Researcher: The target is a universal stress protein from Solidesulfovibrio aerotolerans, possibly just one domain of it.

Its sequence: MRILVALDQSPFAVTVLEKAIALAKTQGATLSIMTVAEDFFDLGDYLDVVSVTDKIFAATKADAQKYGDLAKASGIDAEVVVEQGVSPADLIIAHAENKAIDMIVMGHQGKKGLSKYLIGSVAARVVSHAPCSVLVIR

The starting minibinder, 63 residues long: MSSLINLMKKGKIKAVIVDDDEIDDDEDPDKYKARHNATLMDEDGNETEAKVYITKDGELLVE

Structure prediction before any mutation:
């Protein structure tokens, strides 16, 4: 069984990761940790767009290393994948297809005013289009 | 109660949305570590409310 956990840079990502680690242990599954940096072009008012891109990617890479270390401390030697793009959902779906992932674990990405009771657009698209079952933590 | 992972593997459940907040319940605490509200979604998009339980061994059960 192959589990893919998709994480963003939110504080909730550690909770999602902990759930995925526990599940992988219980099921005797392999775990892949995928961190996805969304395209930052919504920040177009920033003085140095290249510097913002580099900072976001560096933070994403640092988070991916931290998540890998957390999994290893818990006894899971997880594969770590870092992606950046305009459509995090499509990157997650493509990876799940390419690696024959049996289950995706992810959090929701909050929308203004509705995040508690609705899943975010990334999670909704993954649920609709993934080649496998999806566990969403919200 | 059924194994949530087995239901997902069989294709009966496309997605499970689990609320992180634990349910305060008088169920036997020696059997279950945590209980959560959840929404189950089948391949047709039909949603059903359920409880997801985490056993002492870390298994996920659904009722």
């Amino acid at each position: 069984m192959r589990i893919l956990v998709a994480l963003d840079q939110s504080p909730f990502a550690v909770t999602v990761l902990e759930k995925a680690i526990a599940l992988a242990k219980t099921q005797g599954a392999t775990l892949s940790i995928m961190t996805v940096a969304e395209d930052f072009f919504d920040l177009g008012d920033y003085l140095d767009v290249v510097s913002v891109t580099d900072k976001i990617f560096a933070a994403t890479k640092a988070d991916a290393q931290k998540y890998g270390d957390l999994a290893k401390a818990s006894g899971i030697d997880a594969e770590v994948v870092v992606e950046q793009g305009v459509s995090p959902a499509d990157l997650i779906i493509a990876h799940a297809e390419n690696k024959a992932i049996d289950m995706i674990v992810m959090g929701h990405q909050g929308k203004k005013g509705l995040s508690k009771y609705l899943i975010g657009s990334v999670a909704a698209r993954v649920v609709s289009h993934a080649p496998c079952s999806v566990l969403v933590i919200r | 109660m059924s194994s949530l992972i087995n239901l997902m593997k069989k294709g009966k459940i496309k997605a499970v949305i689990v609320d992180d907040d634990e349910i305060d319940d008088d169920e036997d605490p020696d059997k279950y570590k945590a209980r959560h509200n959840a929404t189950l979604m089948d391949e047709d998009g039909n949603e059903t409310e359920a409880k997801v339980y985490i056993t002492k061994d870390g298994e996920l059960l659904v009722e």

Where do they meet?

Modeller: The binder's first strand pairs with the target's edge strand, Val134 to Arg138, while its first helix lies against target Met1, Leu23, Gln27 and Met103. All structures and outcomes here are computed, with nothing measured. Each mutant is a binder variant compared with the baseline, the best design so far.

Researcher: Is predicted binding weaker or stronger with Met8Tyr and Glu59Leu?

Modeller: Weaker. Met8, in the binder's first helix, packs against target Met103, Ser133, Val134 and Leu135. Tyrosine hydrogen-bonds to the Val134 backbone but loses the packing on Val134 and Leu135, and neighbouring contacts loosen. A rigid ring may fit less well than flexible methionine, though the edit at peripheral position 59 could contribute.

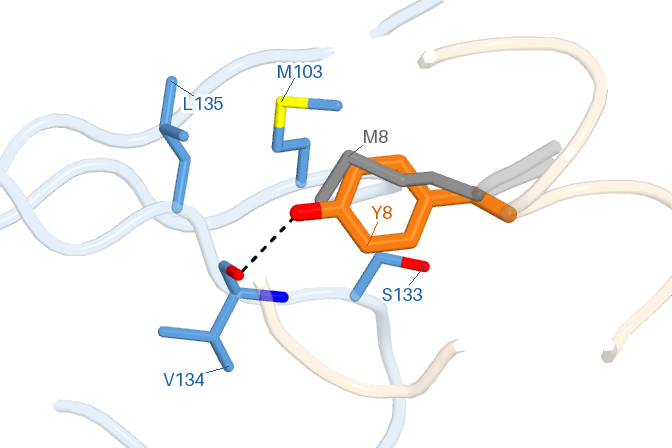
Met8Tyr beside target Met103 and Ser133 to Leu135, with the old side chain gray, the new one orange and target residues blue. The close-ups each come from a single predicted structure, whose polar contacts are dashed; some don't hold up in repeat predictions, and the text doesn't count them.

Researcher: How does Val16Thr with Thr39Asn compare with the baseline?

Modeller: Its predicted affinity falls far short, and no reliable complex emerges. Binder Val16 pairs through its backbone with target Val134 and Val136 and touches Leu135. Threonine may put a hydroxyl in greasy surroundings, but the second-strand edit at 39, which only grazes target Arg138, cannot be excluded.

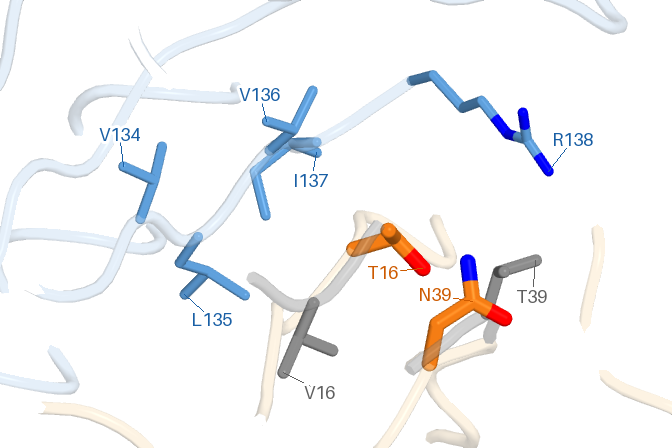
Val16Thr and Thr39Asn, laid onto the baseline's pose, with target Val134 to Arg138.

Researcher: Does the mutant with Lys14Glu and Glu59Asp hold on as well?

Modeller: No, it is predicted to hold far less well, with no convincing placement. Lys14, at the start of the binder's first strand, donates hydrogen bonds to the backbone of target Ala130 and Cys132. Glutamate cannot, which is a plausible cause, although position 59 changes too.

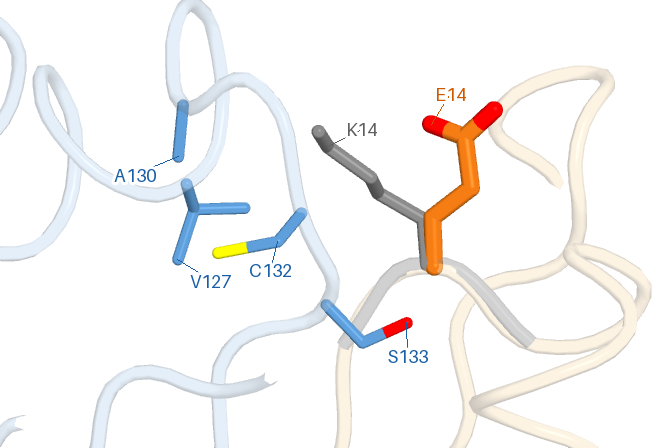
Lys14Glu with target Val127, Ala130, Cys132 and Ser133.

Researcher: Is binding impaired by Val18Ser and Glu59Asn?

Modeller: Yes, in the prediction. Binder Ser18 keeps the backbone pairing with target Val136 and Arg138, but binder Met8 loses target Leu135, and binder Asp21 its salt bridge to target Lys116. Serine favors strands less than valine and may support this one poorly, though neither edit is isolated.

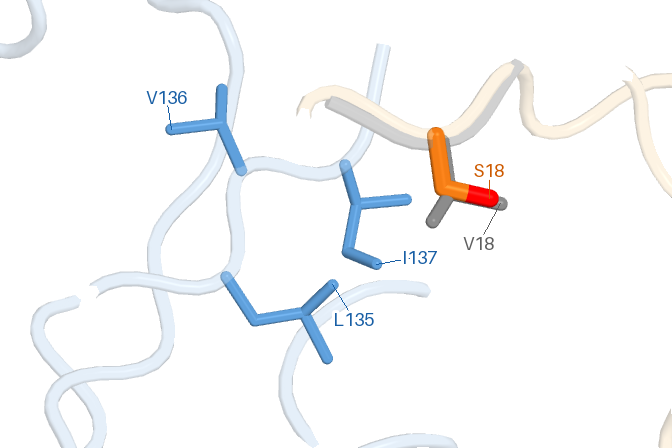
Val18Ser with target Leu135, Val136 and Ile137.

Researcher: True or false: with Met8Glu and Asp21Trp, the binder binds less well.

Modeller: True, by a large predicted margin, and its position becomes uncertain. Glutamate brings a charge to the hydrophobic patch around target Met103 and Leu135, while tryptophan in the binder's loop removes the salt bridge to target Lys116. Either could be costly.

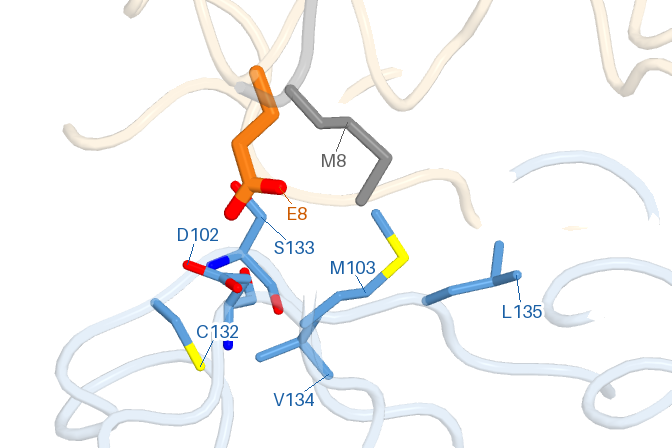
Met8Glu, laid onto the baseline's pose, with target Asp102, Met103 and Cys132 to Leu135.

Researcher: Are Ile5Leu and Ile13His likely to make the binder stickier?

Modeller: No, it is predicted to be much less sticky, with no dependable binding mode. The binder's helical Ile5 nestles among target Met1, Leu23, Gln27 and Met103, and its loop residue Ile13 hydrogen-bonds through the backbone to target Ser133. Leucine stays hydrophobic, so the contacts offer no obvious explanation.

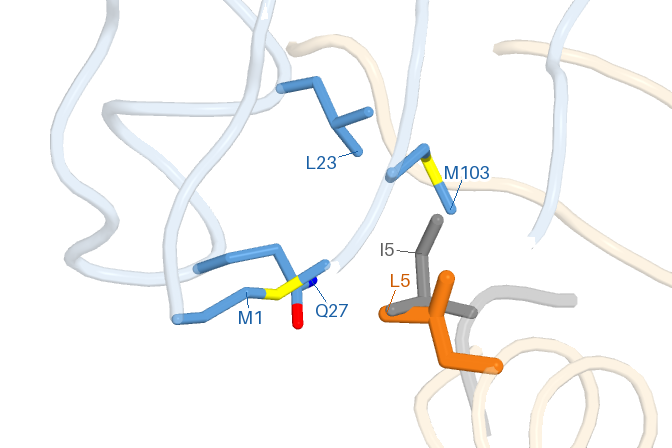
Ile5Leu with target Met1, Leu23, Gln27 and Met103.

Researcher: Weaker or stronger with Lys14Phe and Asp57Glu?

Modeller: Much weaker, the prediction says, and it cannot place the binder with confidence. Phenylalanine has no side-chain donor for the target's Ala130 and Cys132 carbonyls. That seems a likelier cause than lengthening binder Asp57, a loop residue that only brushes target Thr26.

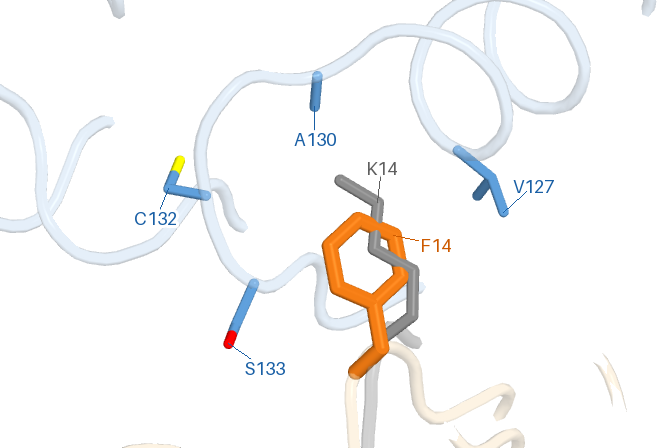
Lys14Phe with target Val127, Ala130, Cys132 and Ser133.

Researcher: Where does Ile5Ser with Ile13His stand against the baseline?

Modeller: Far below it in predicted affinity, without a trustworthy complex. Serine is small and polar, a poor substitute against target Leu23 and Met103. However, both mutants at position 5 carry Ile13His, which could account for both results.

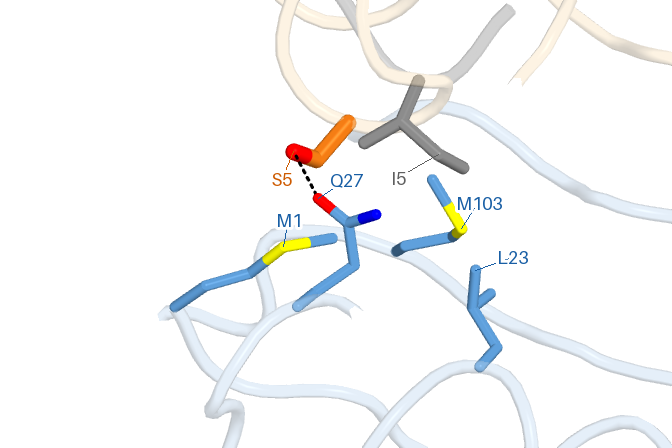
Ile5Ser with target Met1, Leu23, Gln27 and Met103.

Researcher: With Lys9Gln and Asp20Ile, does the binder still hold on as well?

Modeller: Yes, and it is predicted to hold better. Asp20, just past the binder's first strand, touches target Phe12 and forms a salt bridge with Lys19. Isoleucine gives up that bridge but packs against target Phe12, Thr15, Lys19, Ile137 and Arg138, keeping the backbone bond to Arg138. Helical Gln9 scarcely reaches target Met1, so the wider hydrophobic contact is the likelier source of the gain. Both edits enter the baseline.

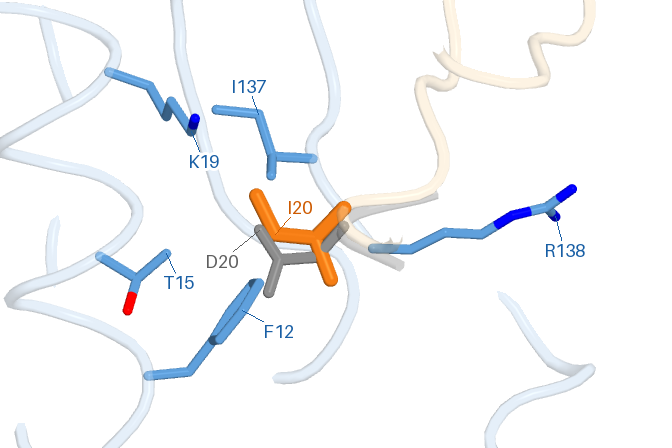
Asp20Ile with target Phe12, Thr15, Lys19, Ile137 and Arg138.

Researcher: Do Lys14Met and Ile17Leu impair binding?

Modeller: Yes, severely in the prediction, leaving no credible arrangement. Methionine has much of lysine's reach but lacks the amine that bonds to the target backbone. Leucine also reshapes binder position 17, which rests on target Ile119, Val136 and Arg138, so the blame may be shared.

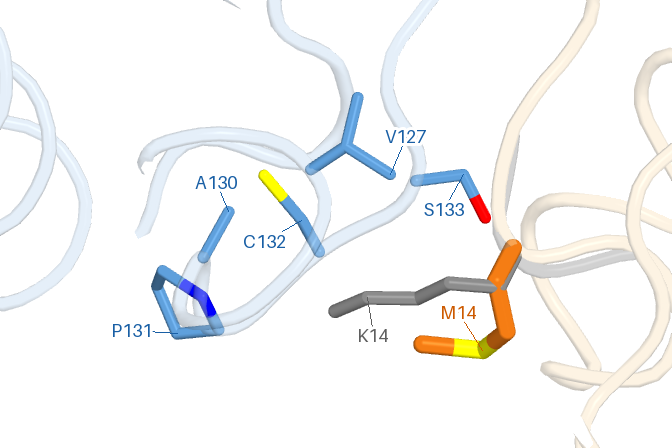
Lys14Met with target Val127 and Ala130 to Ser133.

Researcher: True or false: Met8Leu alone binds less well than the baseline.

Modeller: True, as modelled. Leucine retains target Met103 and Ser133 but loses the packing against Val134 and Leu135. Being hydrophobic is apparently not enough here; methionine's longer, unbranched chain seems to reach further along the target strand.

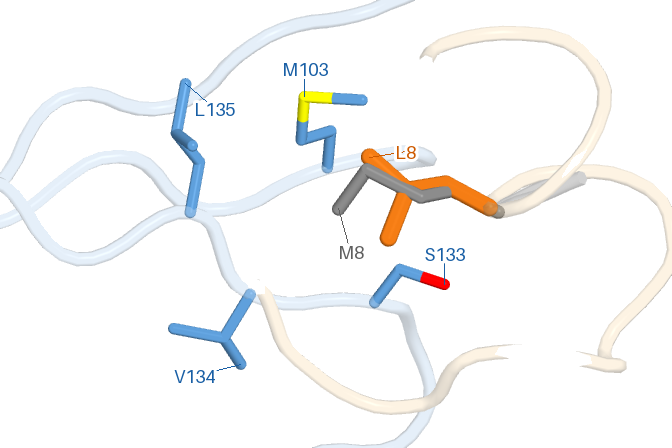
Met8Leu with target Met103, Ser133, Val134 and Leu135.

Researcher: Is Met8Leu together with Ile20His likely to be stickier?

Modeller: No, it is expected to be less sticky. Leucine loses the same contacts as before. Histidine adds a hydrogen bond to the target's Arg138 backbone but gives up Lys19 and Ile137. Since Met8Leu is unfavorable alone, histidine's share is unclear.

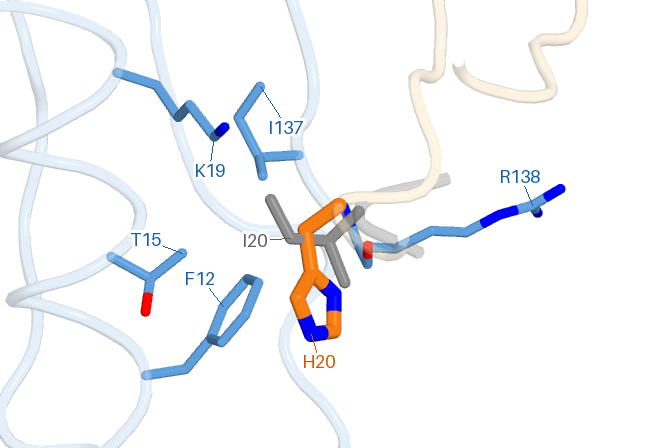
Ile20His with target Phe12, Thr15, Lys19, Ile137 and Arg138.

Researcher: Weaker or stronger with Val16Asp and Asp19Glu?

Modeller: Predicted to be far weaker, with no clear docking position. Aspartate is a poor strand former and would put a charge beside target Leu135. Glutamate meanwhile lengthens the binder side chain that forms a salt bridge with target Arg138. I suspect position 16 more, but this mutant cannot separate them.

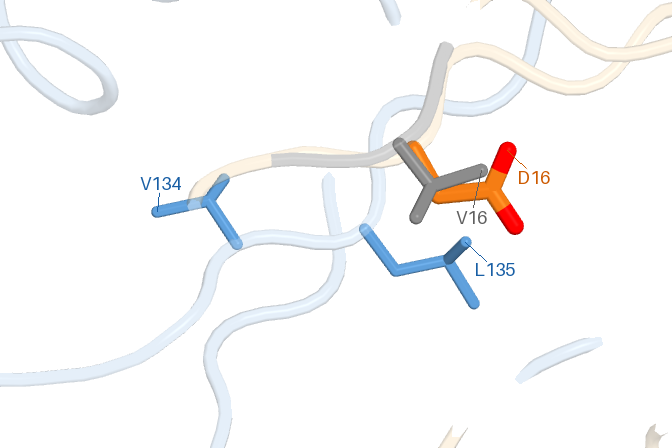
Val16Asp with target Val134 and Leu135.

Researcher: How does Val16Ala alone compare with the baseline?

Modeller: It outperforms it in predicted affinity and becomes the baseline. Alanine keeps the pairing with target Val134 and Val136 but no longer touches Leu135. Binder Gln9 settles against target Met1, while binder Met8 and Ile13 lose their backbone bonds to target Ser133. Those contacts do not readily explain the gain. Perhaps space is tight and a small nonpolar group fits best, which would also suit the threonine and aspartate results.

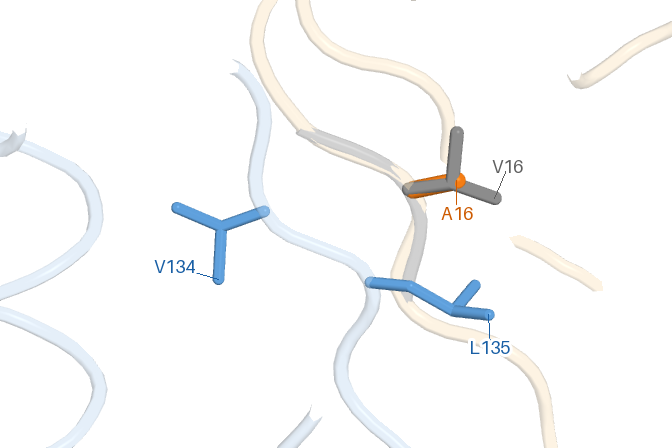
Val16Ala with target Val134 and Leu135.

Researcher: Does Asp19Glu by itself hold on as well?

Modeller: No, its predicted hold is weaker. Glutamate, at the end of the binder's first strand, keeps the salt bridge with target Arg138 and even adds packing there. The contacts leave the loss unexplained, though a longer side chain may cost more to immobilize.

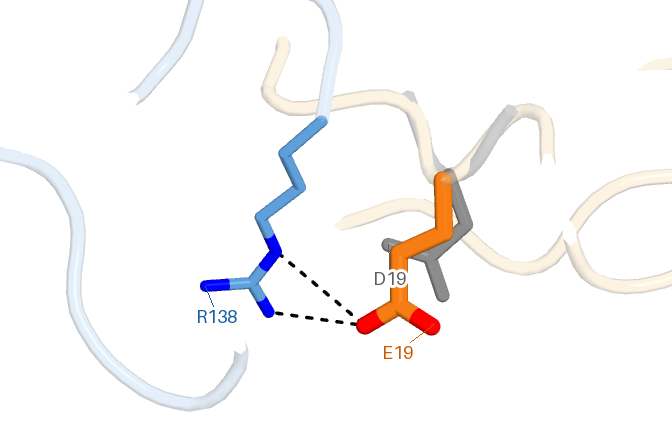
Asp19Glu with target Arg138.

Researcher: Is binding impaired by Met8Ser and Asp21Glu?

Modeller: Yes, heavily, according to the prediction. Serine hydrogen-bonds to target Ser133 but abandons all of methionine's packing. Binder Glu21 loses the salt bridge to target Lys116, and binder Gln9 slips off target Met1. The vacated hydrophobic patch probably matters, though the loop edit may too.

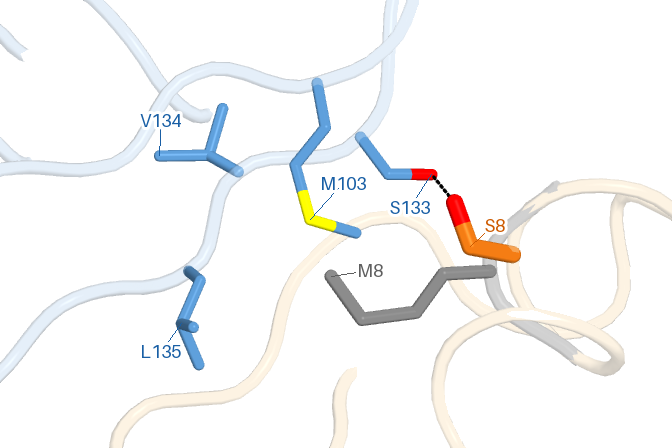
Met8Ser with target Met103, Ser133, Val134 and Leu135.

Researcher: True or false: with Ile5Tyr and Ile20Met, the binder binds less well.

Modeller: True, by prediction. Tyrosine touches the same target residues as Ile5. Methionine keeps target Ile137 and picks up Lys19, but stops packing against Phe12, Thr15 and Arg138. Compact, branched isoleucine may fill that spot better, though tyrosine could also carry a cost.

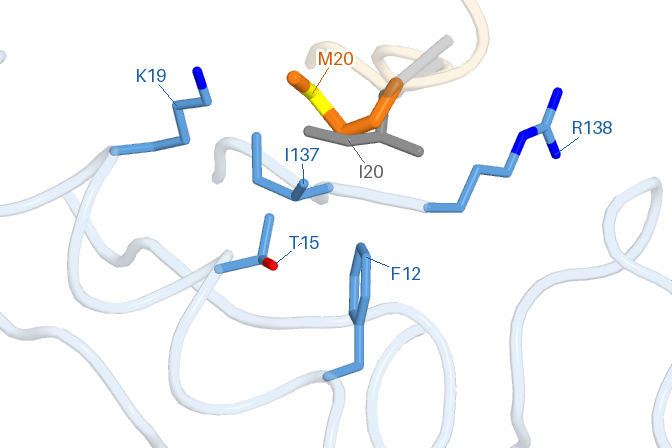
Ile20Met with target Phe12, Thr15, Lys19, Ile137 and Arg138.

Researcher: Are Lys14Arg and Val18Ile likely to make the binder stickier?

Modeller: Yes, it is predicted to be stickier, and both edits are kept. Arginine preserves the hydrogen bonds to target Ala130 and Cys132 and adds one to the Val127 backbone, as its broad guanidinium group allows. Isoleucine maintains the strand pairing and reaches target Leu135. Either or both could supply the gain.

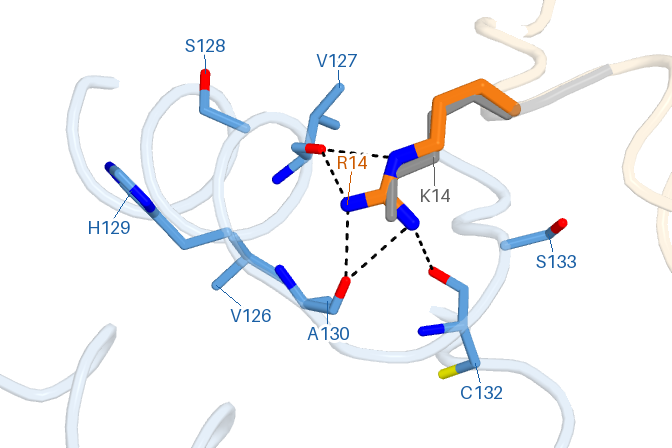
Lys14Arg with target Val126 to Ala130, Cys132 and Ser133.

Researcher: Which design is best overall?

Modeller: The one carrying Lys9Gln, Lys14Arg, Val16Ala, Val18Ile and Asp20Ile. It is predicted to bind far better than the starting design, with a confidently modelled interface.

Its sequence: MSSLINLMQKGKIRAAIIDIDEIDDDEDPDKYKARHNATLMDEDGNETEAKVYITKDGELLVE

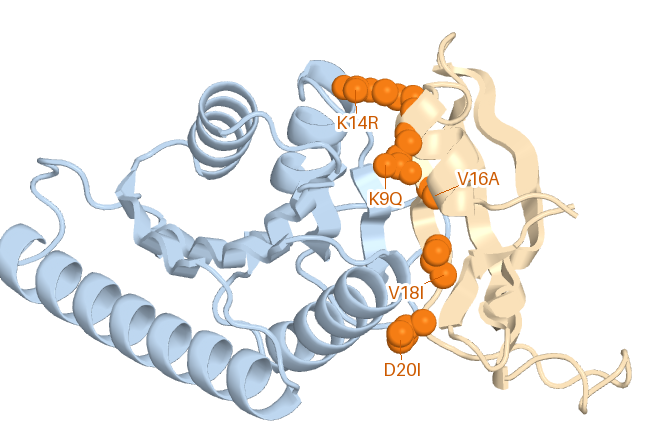
The final complex, with the target pale blue, the binder pale orange and side chains that differ from the start as orange spheres.

Researcher: What does this target want from a binder?

Modeller: The predictions favor a strand whose backbone pairs with target Val134, Val136 and Arg138. Along it, they favor a positively charged hydrogen-bond donor at binder position 14, small alanine at 16, branched hydrophobic residues at 17 and 18, and aspartate at 19 facing target Arg138. Just beyond, isoleucine at 20 covers target Phe12 and Ile137. In the binder's helix, Ile5 and flexible Met8 cover the patch around target Met103.

They disfavor replacing Met8, removing the donor at 14, putting polar side chains at 16 or 18, and lengthening Asp19. Only Val16Ala, Met8Leu and Asp19Glu appear as single edits, so the other preferences are inferred from pairs.